# A nanobody against a fatty acid kinase subunit A-like domain

The starting design is a 122-residue nanobody that lays its CDR3 loop along a strand of the target, beside several helices. The target is a fatty acid kinase subunit A-like C-terminal domain-containing protein from Eubacteriales, possibly just one domain of it.

Target: MNPSTEDMLNAIDQVNADTVFILPNNKNIILAANQAQMMVKDKKIVVIPTKTVPQGITAIINYVPDMSVEENEETMKQEITSVKTGQVTYAVRDTMIDDKEIKQGDYMGIGDKGILSVGSEVLEVAFQMVKEMMEDGLELISIYYGEEITEEMAGELKERIGKEFTACDIELQYGGQPIYYYIISAE

Starting nanobody: QVQLVESGGGSVQAGGSLRLSCAASGSNIIMLPAGWYRQAPGKQRELVAAISREGGADYADFVKGRFTISRDNAKNTVYLQMNSLKPEDTAVYYCKALILQLGIVWILLEYWGQGTQVTVSS

Folding the sequences together gives this model.
């Protein structure tokens, strides 16, 4: 059995409910979530194919308790498709990705379809990543800064993004996440 | 495992007050929207009051300012303060909450309490 599928089955077994929504929030384990759905017979498992944490947040915000399971499933699946996600992290070794040379110690801005920015300064990498994420019609940018980013550093990024994208609302929150200096969504 | 524990029901004379509580217990959980429903004998279950995680509250028309829903997010608890009770408020009251369970994946589910009897005598 796939380890991710086994972990998911164990989590599902611990819940006492007839219907369970599963939000993977990670594109790499959606297949395992679908496998778990097919294997569980004593509960109705609804997988919402969230590929990122910001998609997960959008899904739960759009859940309406008085709507049916099927209506909530359809709404959540539709609403997450409009969410773009970018993540800023650090390269632990020299490598080549998408025909870009990445050196150990570089920061990388990673979007939905691949690397969007690379550089030696986290603020510049995050800002360039956001520029590559943006399209006409997006209205909200949400910034979640990780445990290694100070409020002051995150505020500088917010200010710079706000000056460039004056039509967008910019939300800034402490996410506390390890590894990713920033997780940023646009929708 | 997650549980909803209701308390505060009972008998009271018309014009009296009761305070219902509903607490969610479990590790790594967040109580999201929550609310109170009631069901009198022979009637359909109906919404009494609902509250978002941020505190925005909605009330059924029959409440008419007599009930107040509130929440304590640190305790994962929602409350219903019922004042100026009338005999027609007699029902089993149920807590309902949407619970997010954090982990390697997020698990989202609705829970119902077992219900608590409220009886208002004239």
């Amino acid at each position: 059995m796939n380890p991710s599928t086994e972990d998911m089955l164990n989590a599902i077994d611990q819940v006492n409910a007839d219907t369970v929504f599963i939000l993977p929030n990670n594109k790499n384990i959606i297949l395992a979530a679908n496998q778990a759905q097919m294997m569980v017979k004593d509960k109705k498992i609804v997988v919402i194919p969230t590929k990122t944490v910001p998609q997960g947040i959008t899904a739960i915000i759009n859940y309406v308790p008085d709507m049916s399971v099927e209506e909530n499933e359809e709404t959540m699946k539709q609403e997450i498709t409009s969410v773009k996600t970018g993540q800023v992290t650090y390269a632990v070794r020299d490598t080549m990705i998408d025909d870009k040379e990445i050196k150990q110690g570089d920061y990388m801005g990673i979007g939905d379809k691949g690397i969007l920015s690379v550089g030696s300064e986290v603020l510049e990498v995050a800002f360039q990543m956001v520029k590559e994420m943006m399209e006409d019609g997006l209205e909200l940018i949400s910034i979640y800064y990780g445990e290694e980013i100070t409020e002051e550093m995150a505020g500088e990024l917010k200010e710079r993004i706000g000056k460039e994208f004056t039509a967008c609302d910019i939300e800034l929150q402490y996410g506390g996440q390890p590894i990713y200096y920033y997780i940023i969504s646009a929708e | 495992q997650v549980q909803l524990v209701e308390s505060g029901g009972g008998s009271v004379q018309a014009g009296g007050s009761l305070r219902l509580s509903c607490a969610a217990s479990g590790s790594n959980i967040i109580m999201l929207p929550a609310g109170w429903y009631r069901q009198a004998p022979g009637k359909q279950r109906e919404l009494v009051a609902a509250i978002s995680r941020e505190g925005g509250a909605d009330y059924a028309d029959f409440v008419k300012g007599r009930f107040t829903i509130s929440r304590d997010n640190a305790k994962n608890t929602v409350y219903l303060q019922m004042n100026s009770l009338k005999p027609e408020d007699t029902a089993v009251y149920y807590c309902k909450a949407l619970i997010l369970q954090l982990g390697i994946v997020w698990i989202l589910l609705e829970y119902w309490g077992q219900g608590t009897q409220v009886t208002v005598s004239s």

Residues are numbered sequentially along each chain, not by an antibody scheme. All structures, and all judgments of whether a mutation helps, harms or preserves binding, are computed rather than measured.

The nanobody's Trp106 and Leu108 form backbone hydrogen bonds with the target's Leu23 and Phe21, as paired strands do. Nearby, the nanobody's Pro33, Tyr37, Lys96 and Glu110 meet the target loop spanning Tyr63 to Asp66. Each trial mutates the working design, the best nanobody so far.

## CDR2 and CDR1

The first trial, G56S, replaces a CDR2 glycine that has no steady contact with the target. It is predicted to be neutral and is not kept. Serine makes no steady contact either, which probably explains the result, although elsewhere Tyr37 loses its hydrogen bond to the target's Asp66.

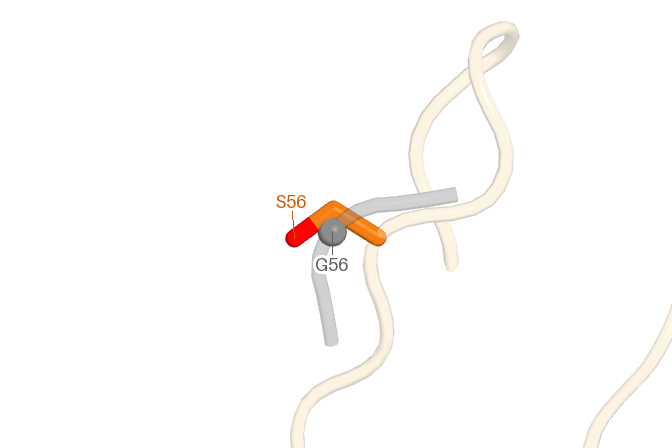
G56S, with no target residue near enough to draw; close-ups show the old side chain in gray, the new one in orange and target residues in blue. Each close-up shows one of several predicted models, with close polar atoms joined by dashes; a bond that most other predictions lack is treated as absent in the text.

P33H changes the CDR1 proline that rests on the target's Pro65. The mutation is predicted to improve binding, and His33 enters the working design. Histidine lies against the same proline, while the nanobody's Gln1 gains a hydrogen bond to the backbone of target Gln14 and Ile107 loses contact with target Val15. A small shift in the pose may be responsible, but the contacts do not settle the cause.

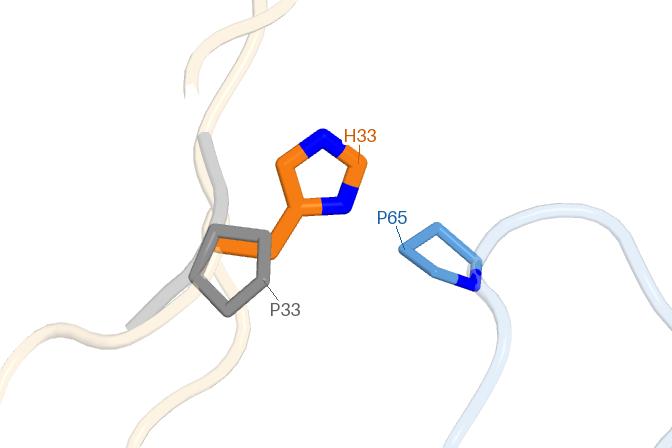
P33H beside the target's Pro65.

## CDR3 and neighboring CDR1

L108F alters a leucine whose side chain meets the target's Ile60 and Tyr63. The predicted effect is strongly negative, so leucine stays. Phenylalanine keeps those contacts and the backbone bond, and also reaches the target's Phe21, Leu23 and Met76. More contact need not mean a better fit: the rigid ring probably crowds this space.

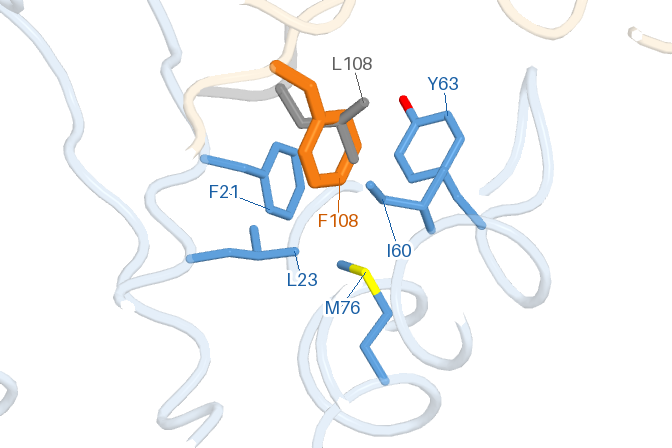
L108F among the target's Phe21, Leu23, Ile60, Tyr63 and Met76.

E110F replaces a glutamate that both touches and hydrogen-bonds to the target's Tyr63. It is computed to be unfavorable and is dropped. The ring lies against Tyr63 and Pro65 but cannot form the hydrogen bond, suggesting that this site suits a polar partner better.

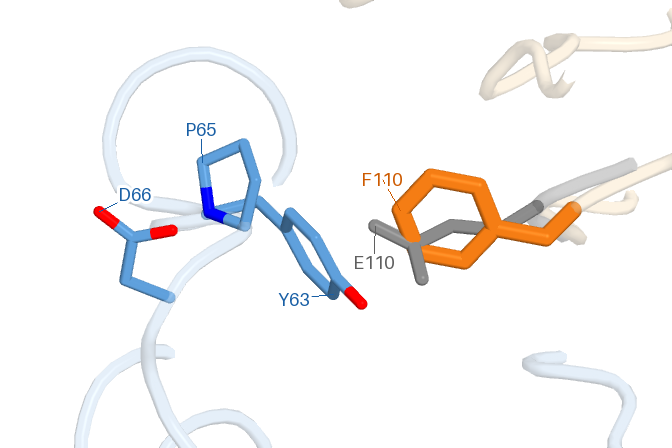
E110F near the target's Tyr63, Pro65 and Asp66.

W106S changes a tryptophan that contacts the target's Leu23, Asn25, Val53, Gly56 and Ile57. It is predicted to impair binding severely and is rejected. The complex cannot be modelled with confidence, probably because serine leaves this largely nonpolar pocket between strand and helix empty.

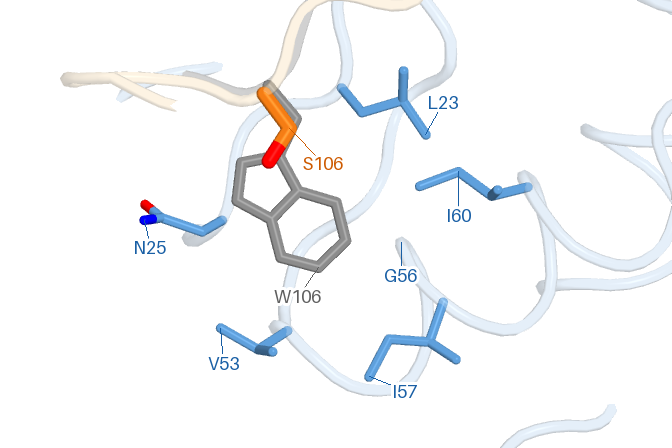
W106S with the target's Leu23, Asn25, Val53, Gly56, Ile57 and Ile60.

Y111F removes the hydroxyl from a tyrosine lying against the target's Asn16. Predicted binding is essentially unchanged, and tyrosine remains. Phenylalanine touches Asn16 and Ala17, and the nanobody's Lys96 gains a hydrogen bond to the backbone of target Pro65. The hydroxyl appears dispensable.

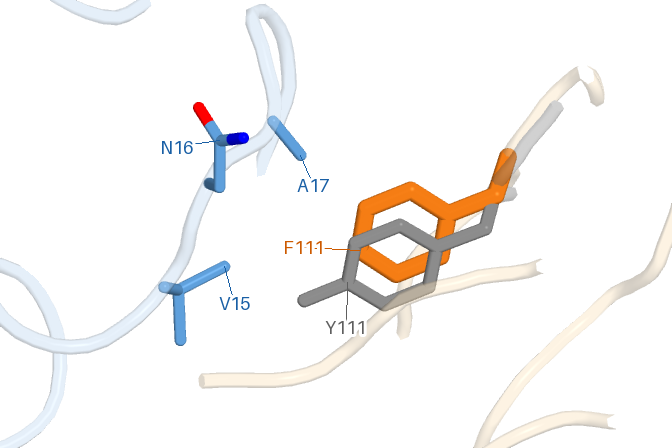
Y111F beside the target's Val15, Asn16 and Ala17.

In CDR1, L32I swaps a leucine touching the target's Ile60 for its isomer. The swap is predicted to be neutral and is not adopted. Isoleucine offers Ile60 a similar nonpolar surface, which plausibly accounts for the tie, though Leu108 loses contact with target Tyr63.

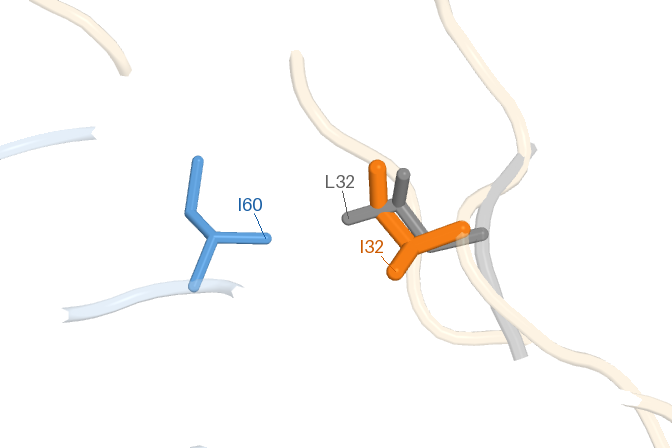
L32I next to the target's Ile60.

L98M replaces a CDR3 leucine that sits against the target's Tyr63. The variant is inferior by the computed score, so leucine is retained. Methionine still meets Tyr63, while Leu108 loses contact with target Ile60. The more flexible side chain may cost more to hold in place, but the contacts offer no clear explanation.

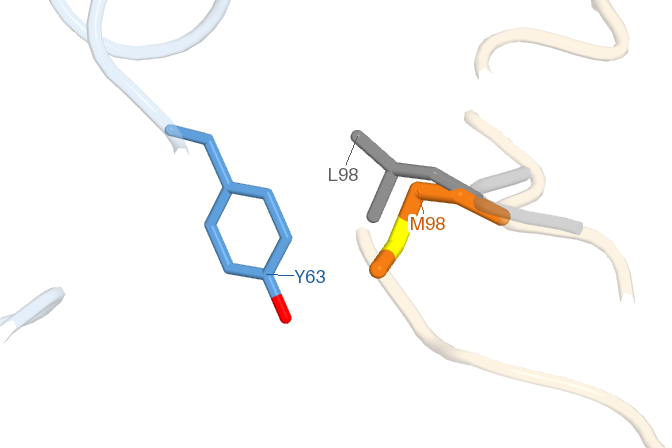
L98M against the target's Tyr63.

W106I puts a branched aliphatic side chain in place of the tryptophan in the pocket by the target's Leu23 and Ile57. It is computed to be highly unfavorable and is discarded. No reliable pose emerges, which suggests that hydrophobicity cannot substitute for the size and flat shape of the indole ring.

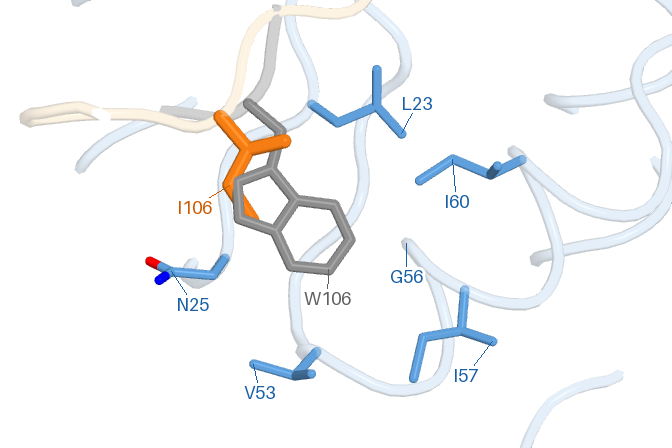
W106I at the pocket that includes the target's Leu23, Val53 and Ile57.

W106D exchanges the same pocket-filling tryptophan for an acidic residue. The predicted effect is large and negative, and tryptophan stays. Aspartate keeps the backbone bond and contact with target Leu23 and hydrogen-bonds to Asn25, but no longer reaches Val53, Gly56 or Ile57. Leu108 also loses target Ile60. The new polar bond apparently cannot repay the lost packing.

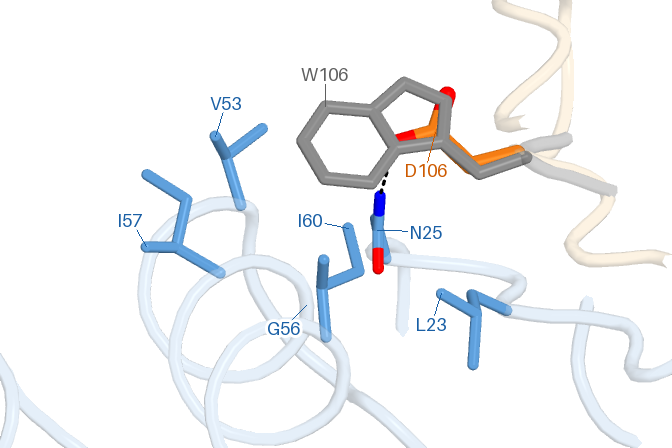
W106D near the target's Leu23, Asn25, Val53 and Ile57.

W106T tries a small, branched, polar residue where tryptophan spans the target's Leu23 to Ile57. It is predicted to be strongly deleterious and is not kept. The nanobody's placement becomes uncertain, again consistent with an underfilled pocket.

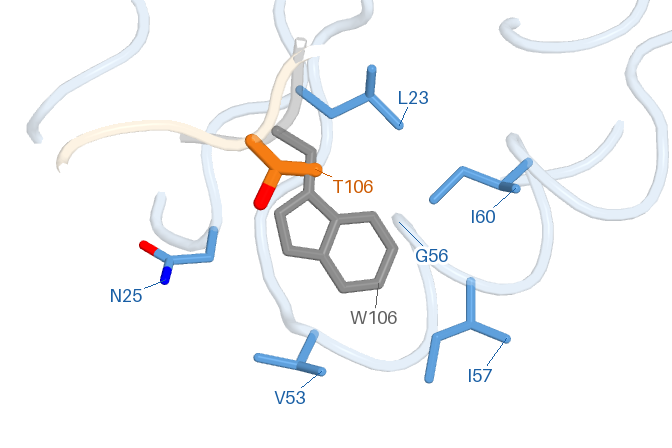
W106T with the target's Leu23, Asn25, Val53, Gly56 and Ile57.

L109A shortens a leucine that, in the working design, touches the target's Val15. The mutation is computed to be favorable, and Ala109 joins His33 in the working design. Alanine only grazes the target's Val15, Ala17 and Thr19, while the nanobody's Tyr111 now settles against Val15. Removing bulk may let the neighboring ring sit closer.

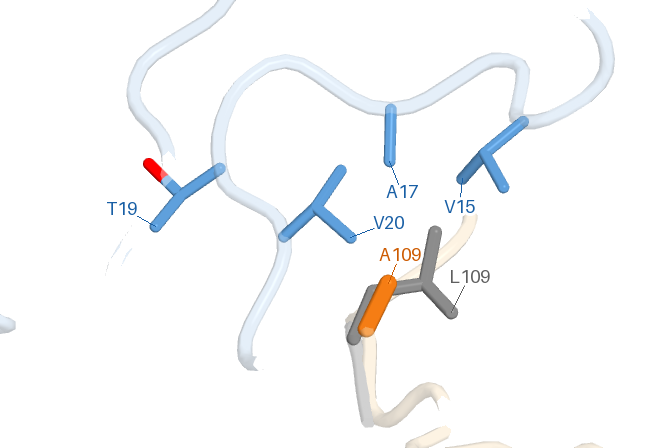
L109A beside the target's Val15, Ala17, Thr19 and Val20.

L32W enlarges the CDR1 leucine, which now only brushes the target's Ile60. The variant is neither superior nor inferior by the computed score, so leucine remains. Tryptophan contacts the target's Ile60 and Ile61, and His33 gains a hydrogen bond to the backbone of target Tyr63. Leu108 trades target Tyr63 for Phe21. The position seems to have room for bulk without rewarding it.

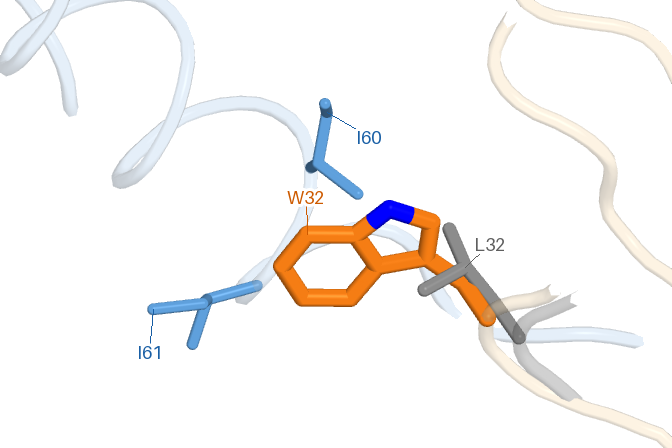
L32W against the target's Ile60 and Ile61.

L32M places a flexible side chain at the same light contact with the target's Ile60. It is predicted to be neutral and is set aside. Methionine meets Ile60 more fully, while Trp106 loses its packing against target Leu23. The position appears indifferent to the shape of its hydrophobic residue.

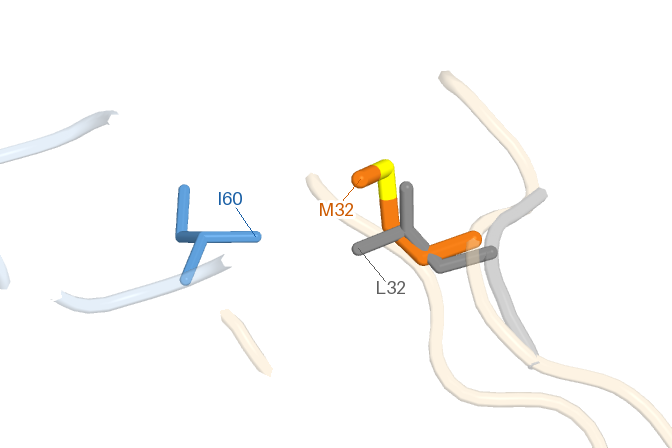
L32M next to the target's Ile60.

W106H substitutes a smaller aromatic ring for the tryptophan, whose pocket contacts now include the target's Ile60. It is predicted to impair binding and is rejected, though the drop is milder than those of the earlier replacements here. Histidine preserves only the backbone bond to target Leu23. A flat ring may be a partial mimic, but this one seems too small and polar to fill the pocket.

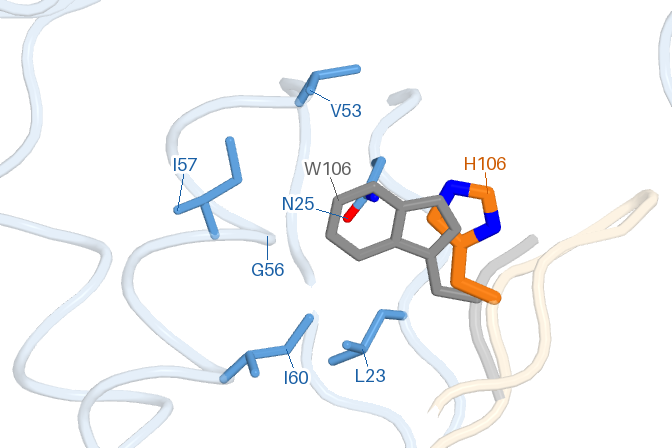
W106H with the target's Leu23, Asn25, Val53, Gly56, Ile57 and Ile60.

L98Y brings an aromatic ring to the leucine position facing the target's Tyr63. The predicted effect is negligible, and leucine stays. Tyrosine touches both Tyr63 and Pro65, but Glu110 loses its hydrogen bond to target Tyr63 and Tyr111 loses target Asn16. Gains and losses may cancel.

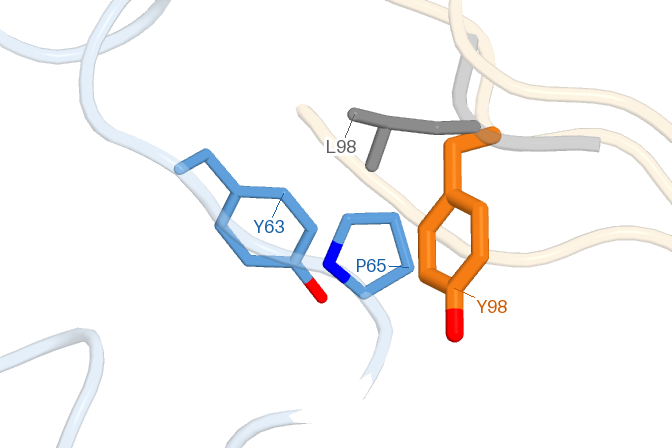
L98Y beside the target's Tyr63 and Pro65.

I107Y replaces an isoleucine that contacts the target's Ala11 and Val15. It is predicted to be neutral and is not carried forward. Tyrosine keeps Ala11 and reaches the target's Val20 and Ile22 instead of Val15. Val105 trades target Ile22 for Pro3, and Leu108 gains packing on target Phe21. The ring seems mainly to redistribute nonpolar contact.

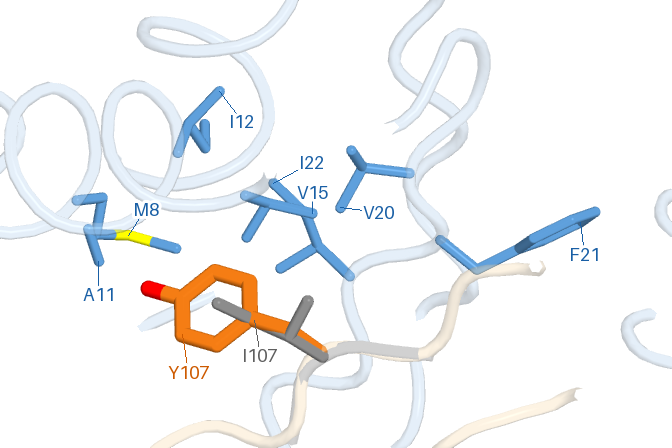
I107Y among target residues including Ala11, Val15, Val20 and Ile22.

## The whole interface

The best design carries P33H and L109A. It is predicted to bind far better than the starting nanobody, and its interface is modelled with confidence.

Final nanobody: QVQLVESGGGSVQAGGSLRLSCAASGSNIIMLHAGWYRQAPGKQRELVAAISREGGADYADFVKGRFTISRDNAKNTVYLQMNSLKPEDTAVYYCKALILQLGIVWILAEYWGQGTQVTVSS

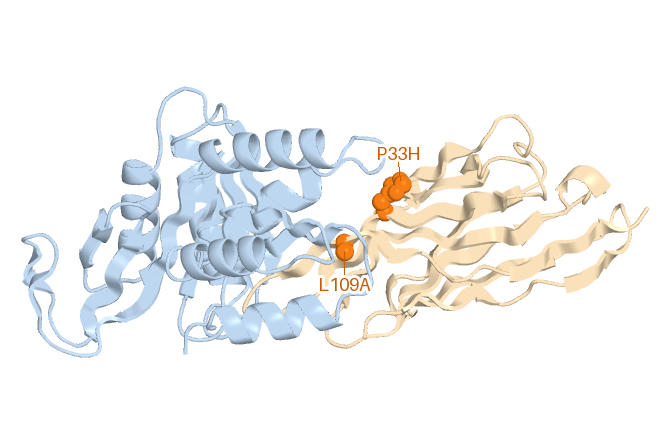
The final complex, with the target in pale blue, the nanobody in pale orange and the side chains of His33 and Ala109 as orange spheres.

The predictions favor a CDR3 that pairs its backbone with the target's Phe21 and Leu23 and anchors Trp106 against the target's Leu23, Asn25, Val53, Gly56, Ile57 and Ile60. Every smaller residue tried there, whether polar, charged, aliphatic or aromatic, is computed to be unfavorable. The flanking Val105 and Ile107 cover nonpolar target surface around Met8, Ala11, Val15 and Ile22, though Val105 is untested.

Elsewhere, the predictions favor fit over bulk: leucine rather than phenylalanine at nanobody position 108, and alanine rather than leucine at 109. Facing the target's Tyr63 and Pro65, they favor histidine over proline at 33, glutamate over phenylalanine at 110, and leucine or tyrosine over methionine at 98. Nanobody positions 32, 56, 107 and 111 tolerate the mutations tried, with no predicted gain.